Designing a nanobody against an archaeal HEPN domain

A tryptophan, the bulkiest of side chains, sits near one edge of a largely helical site on an archaeal HEPN domain-containing protein. Around it, greasy residues mingle with asparagines and charged groups.

Target sequence: MKKEDHINAYNEHRDTLNWAINKGTSKSQRTIGIHASRAIIELFSAYLHEKSLISIGFQINHRWFKSDKVSERFPDFELKDLIIKKLIDLELLAENLIYGSPKKEDEIKNILKKFNEIERMLINIIKENER

Starting nanobody: EVQLVESGGGLVQPGGSLRLSCAASGFTVDDYSMAWFRQAPGKEREGVSGIIVFVGSTYYADSVKGRFTISSDNAKNTVYLQMNSLRPEDTAVYYCARAEIGTLFTLDPDEYDYWGKGTLVTVSS

Predicted starting complex, target first:
Amino acid sequence: MKKEDHINAYNEHRDTLNWAINKGTSKSQRTIGIHASRAIIELFSAYLHEKSLISIGFQINHRWFKSDKVSERFPDFELKDLIIKKLIDLELLAENLIYGSPKKEDEIKNILKKFNEIERMLINIIKENER
Amino acid sequence: EVQLVESGGGLVQPGGSLRLSCAASGFTVDDYSMAWFRQAPGKEREGVSGIIVFVGSTYYADSVKGRFTISSDNAKNTVYLQMNSLRPEDTAVYYCARAEIGTLFTLDPDEYDYWGKGTLVTVSS
Repeated sequence: MKKEDHINAYNEHRDTLNWAINKGTSKSQRTIGIHASRAIIELFSAYLHEKSLISIGFQINHRWFKSDKVSERFPDFELKDLIIKKLIDLELLAENLIYGSPKKEDEIKNILKKFNEIERMLINIIKENER
Repeated sequence: EVQLVESGGGLVQPGGSLRLSCAASGFTVDDYSMAWFRQAPGKEREGVSGIIVFVGSTYYADSVKGRFTISSDNAKNTVYLQMNSLRPEDTAVYYCARAEIGTLFTLDPDEYDYWGKGTLVTVSS
């Protein structure tokens, strides 16, 4: 998939994420976990395509983001250690939403803030390449 | 200095249409999340629609889905709200607001750092 396809997929997940949050974060915890994880992976894939760091056929699996070993799957790129660390942190939090016990609204809101931090960072890096 | 200036409000009959504009200065709308809020007399300010301009991600309150469309024009540094099939319940002062990218999960006014002064929309026979 090329960059534009990944942005479209990100938008699909982001729309579902927004819907789930408006339904009530406590009532949609699993949906939030699933779509936050997938949205960020699509956005990260768009970034790697923008940098010409992956081929069209390369598919990123969110399950890879369990430990620092995931870094071995990617070439070097600017801010790699920071980006990979944030992706791992988000994936573990998303997994806890999906499979863990019910979380309080404030805890889910904090996970969403971490999602926004990564989202903002990736969007800004993609934008800098288009200048 | 960051400024947001709304325009396009007015009086319209039920079923009519209006297009609101939010001209931004002091920043580029493409770098932020932008939203429209509204406040009817005697009611709390409520979120209407939002957009993450760079990626094109949009959000709509249930009460306006299918009738309102948010969009942007980066060349004019402007965000729009196209309002169709207007109802008396849509009567309010409409505000444009800015937030850091990704602030669309809830249209929570506390997440928005800059606001316009508003434009009045009246839907009445």

Nothing here is tested at the bench: all structures and effects on binding are computed. Numbering runs sequentially along each chain, without an antibody scheme. Every mutation is in the nanobody, and each mutant is compared with the parent sequence, the best design so far.

The first mutant changes I to K at position 52 in CDR2, and the predicted effect is strongly negative. The isoleucine only grazes target Y10, R14, E119 and I123, yet with lysine no reliable complex emerges. A charge may be hard to accommodate here, though these sparse contacts do not settle the cause.

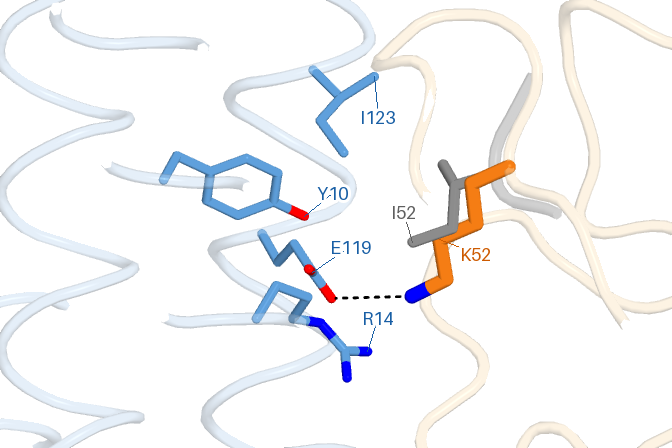
I to K at position 52 near target Y10, R14, E119 and I123, with the old side chain gray, the new one orange and target residues blue. Throughout, dashed lines are the polar contacts of just the one model drawn; some don't hold up in repeat predictions, and the text doesn't count them.

With T to F at position 106 in CDR3, predicted affinity increases. The threonine hardly reaches target I21, whereas the ring lies against target N18. Nanobody L104 also gains packing on target I21 and F115, so better seating of the loop may outweigh losses elsewhere, including the salt bridge from nanobody D30 to target K127. F106 joins the parent sequence.

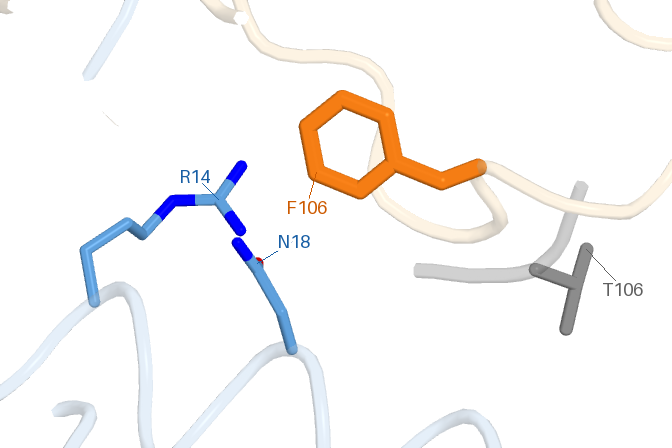
T to F at position 106 near target R14 and N18, with the old nanobody laid onto the new pose.

Next door, F to N at position 105 is predicted to be advantageous. The phenylalanine rests on target I21 and K109. Asparagine keeps the I21 contact and hydrogen-bonds to target N18 and N22, suggesting that an amide suits this polar rim better than a ring. The mutation is kept.

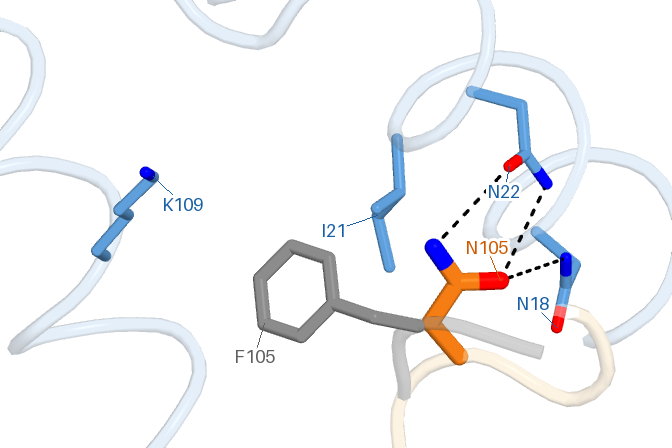
F to N at position 105, with target N18, I21, N22 and K109.

Changing V to F at position 55 in CDR2 is predicted to strengthen binding. Valine packs against target I7, Y10 and I123 and makes a backbone hydrogen bond to N11. Phenylalanine preserves all of this and reaches target L43 and I126, probably filling the hydrophobic patch more fully. Nanobody S57 also gains a hydrogen bond to target N11. F55 is carried forward.

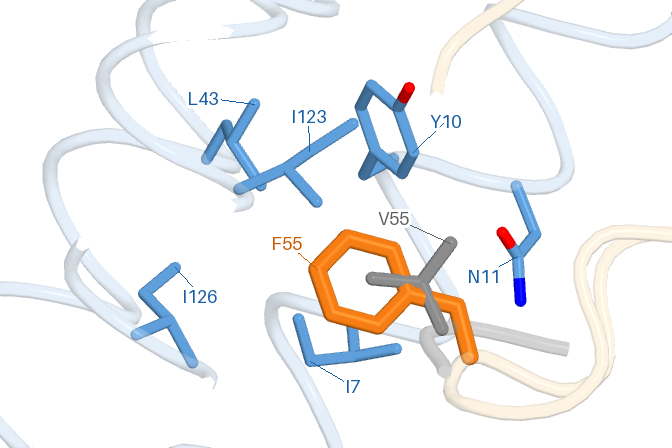
V to F at position 55, with target I7, Y10, N11, L43, I123 and I126.

When S to R at position 57 is combined with I to G at position 101, computed binding goes down sharply. In the parent sequence, the serine bonds to target N11 and the CDR3 isoleucine packs on target I123 and K127. The mutant has no trustworthy pose, and either mutation could be responsible.

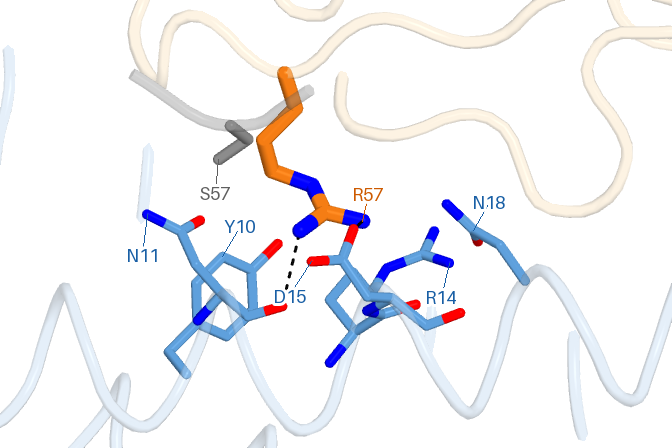
S to R at position 57, with target Y10, N11, R14, D15 and N18.

Another pair, I to V at position 101 and G to Q at position 102, is predicted to be severely damaging. Valine retains target I123 but loses K127. Glutamine keeps glycine's backbone bonds to target N116 and R120 while adding contacts with Y10, R14, E119 and I123. However, nanobody L104 leaves target I21 and F115. The new contacts may come at the cost of the loop's fit, though the two mutations cannot be separated.

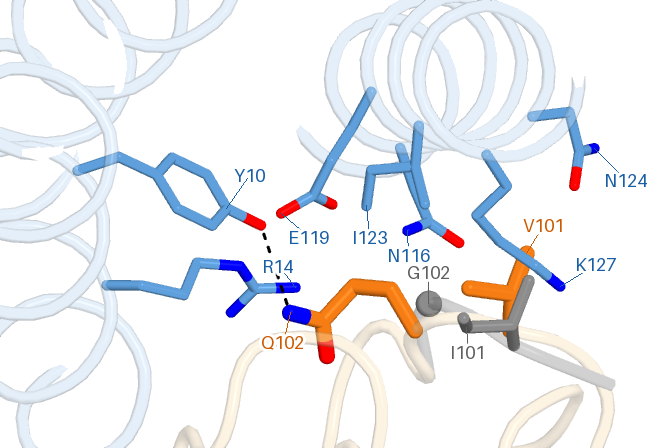
G to Q at position 102 and I to V at position 101, with target Y10, R14, N116, E119, I123 and K127.

For L to V at position 104 in CDR3, predicted affinity decreases steeply. Leucine nestles among target I21, L112, F115 and N116, with its backbone bonded to R14. Valine holds that bond but misses I21 and F115, so it appears too short for the pocket.

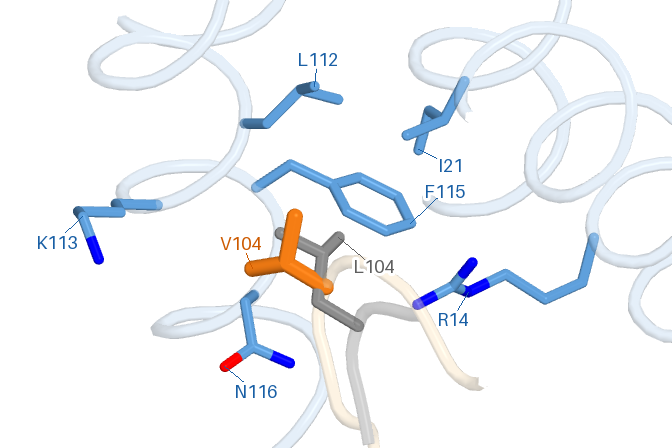
L to V at position 104, with target R14, I21, L112, F115 and N116.

On its own, S to R at position 57 is predicted to weaken binding greatly. Arginine leans on target N11 without serine's hydrogen bond, and nanobody F55 and Y59 lose contact with target I126 and D15, respectively. Its length, or its charge near target R14, may unsettle CDR2. This mutation could account for the earlier result with G101, leaving the glycine's own effect unknown.

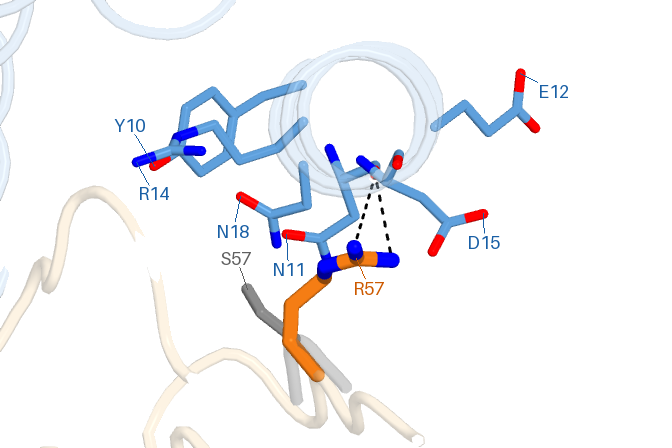
S to R at position 57, with target Y10, N11, E12, R14, D15 and N18.

The predicted effect of L to S at position 104 is strongly negative. Without leucine's packing on target I21, L112, F115 and N116, no dependable pose is found. Together with the valine mutant, this suggests that the pocket needs hydrophobic bulk.

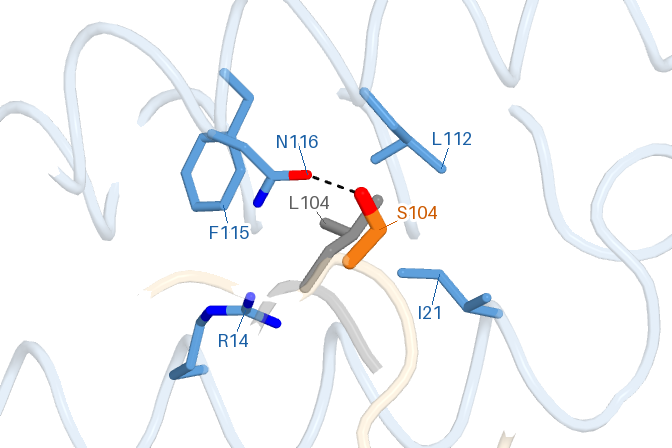
L to S at position 104, with target R14, I21, L112, F115 and N116.

With F to L at both positions 54 and 55, computed binding goes up. L54 keeps target K127 but gives up E130. L55 keeps target I7, Y10, I123 and the backbone bond to N11, but no longer reaches L43 or I126. Nanobody framework residue K65 gains a salt bridge to target D15, while nanobody D31 loses one to K127. The reduced packing does not explain the gain, and neither leucine can be credited alone. Both enter the parent sequence.

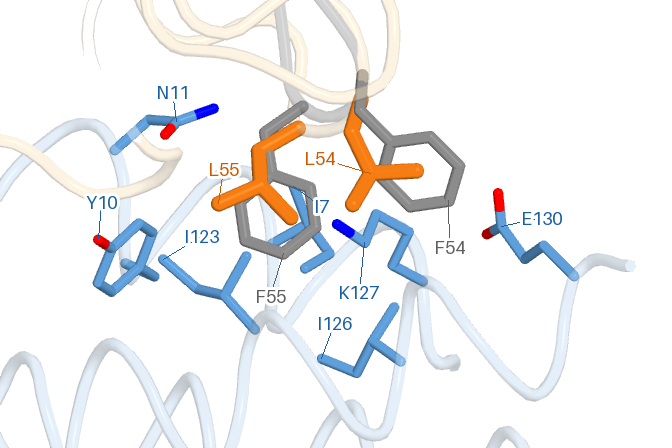
F to L at positions 55 and 54, with target I7, Y10, N11, I123, I126, K127 and E130.

Pairing S to H at position 57 with Y to Q at position 59 is predicted to be damaging. Histidine keeps the bond to target N11, adds one to N18 and touches R14 and D15. Tyrosine, however, covers target D15, N18 and W19 and bonds to the W19 backbone, whereas glutamine touches only N18. The nanobody's K65 salt bridge also disappears. These losses may outweigh the histidine's new contacts.

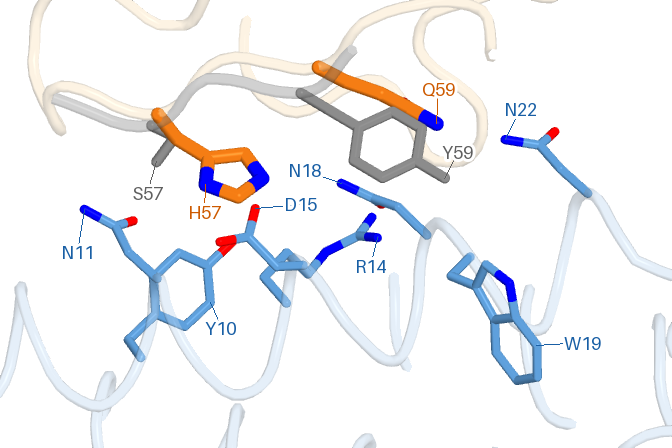
S to H at position 57 and Y to Q at position 59, with target N11, R14, D15, N18 and W19.

Changing G to Y at position 102 makes computed binding go down a long way. Tyrosine keeps the backbone bond to target N116, but packing replaces the bond to R120. Nanobody E111 loses its salt bridge to target R120, and nanobody Y59 leaves target W19. As in the glutamine-containing mutant, added bulk here seems to disturb contacts elsewhere.

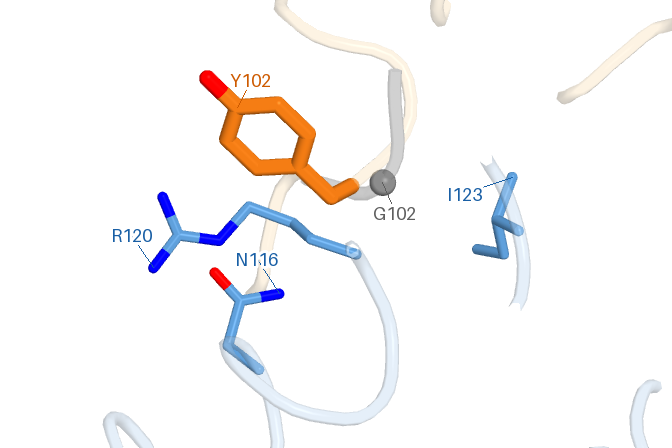
G to Y at position 102, with target N116, R120 and I123.

Predicted affinity decreases with Y to W at position 59 in CDR2. The tryptophan merely brushes target D15, giving up tyrosine's contacts with N18 and W19, and the nanobody's K65 salt bridge breaks. An aromatic ring alone is apparently not enough.

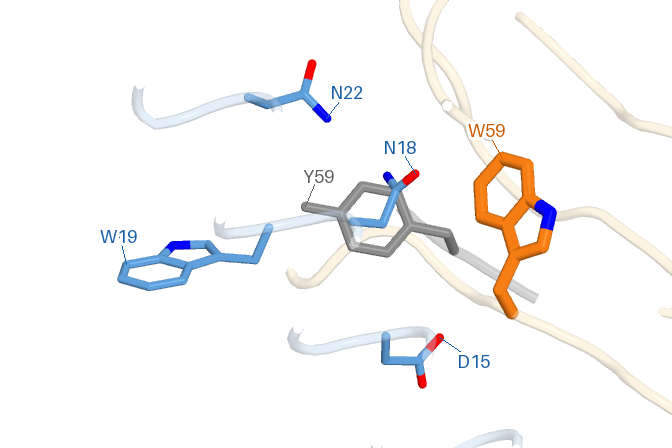
Y to W at position 59, with target D15, N18, W19 and N22.

At the same spot, Y to L at position 59 is predicted to weaken binding. Leucine still packs on target D15 and N18, but the W19 contacts and the nanobody's K65 salt bridge are lost. All three replacements miss target W19, suggesting that tyrosine's shape and hydroxyl matter together.

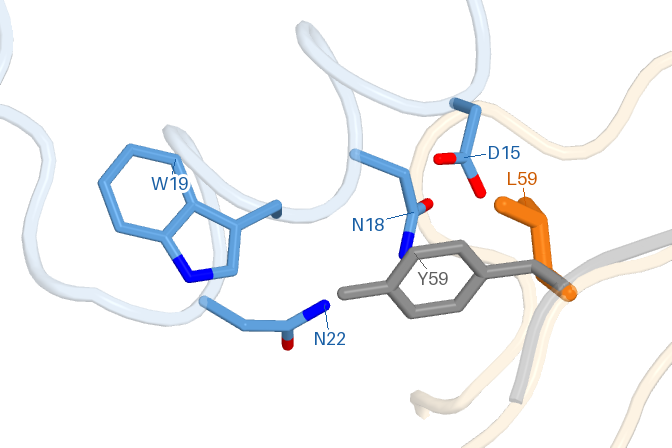
Y to L at position 59, with target D15, N18, W19 and N22.

For L to Y at position 107 in CDR3, the predicted effect is heavily negative. Leucine scarcely meets target N22, while tyrosine packs on both N18 and N22. Yet nanobody Y59 loses target W19, and K65 loses target D15. The ring may crowd a rim that CDR2 already uses.

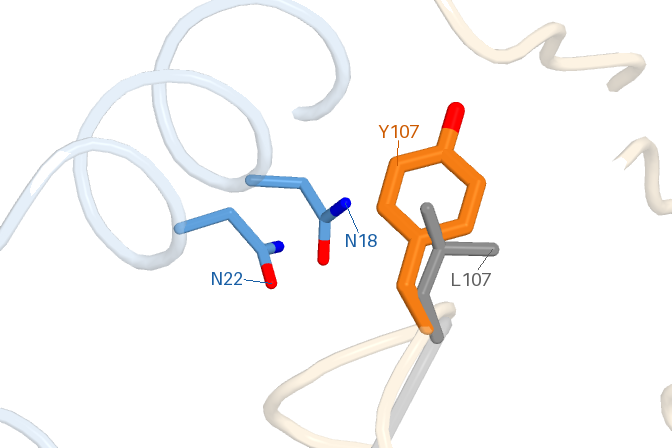
L to Y at position 107, with target N18 and N22.

The best design overall is the double-leucine mutant, which differs from the start at L54, L55, N105 and F106. Its modelled interface is confident, and its predicted binding is far better than that of the starting nanobody.

Final nanobody: EVQLVESGGGLVQPGGSLRLSCAASGFTVDDYSMAWFRQAPGKEREGVSGIIVLLGSTYYADSVKGRFTISSDNAKNTVYLQMNSLRPEDTAVYYCARAEIGTLNFLDPDEYDYWGKGTLVTVSS

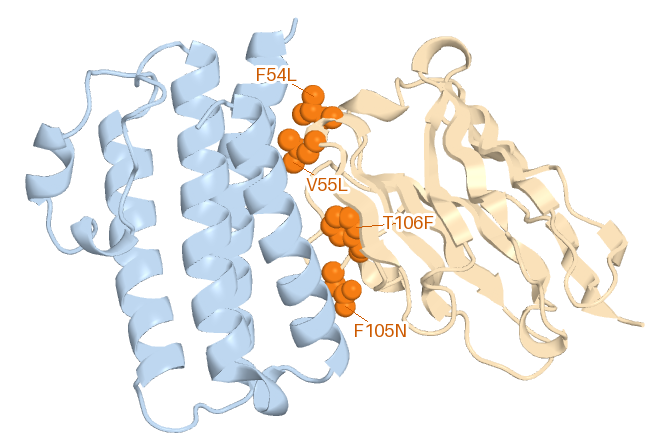
The whole final complex, with the target pale blue, the nanobody pale orange and side chains that differ from the start as orange spheres.

The predictions favor a binder with two hydrophobic footholds: leucine at position 104 among target I21, L112 and F115, and a nonpolar residue at 55 against target I7, Y10 and I123, with leucines at 54 and 55 the best pairing tried. Along the polar rim, they favor serine at 57 for target N11, tyrosine at 59 for W19, asparagine at 105 for N22 and phenylalanine at 106 for N18. Glycine at 102 bonds through its backbone to target N116 and R120, and nanobody K65 and E111 pair with target D15 and R120, respectively.

They disfavor lysine at 52, arginine at 57, smaller residues at 104, bulk at 102 or 107, and the replacements tried for tyrosine at 59. On this surface, mutations that add local contacts often lower predicted affinity when established contacts elsewhere are lost.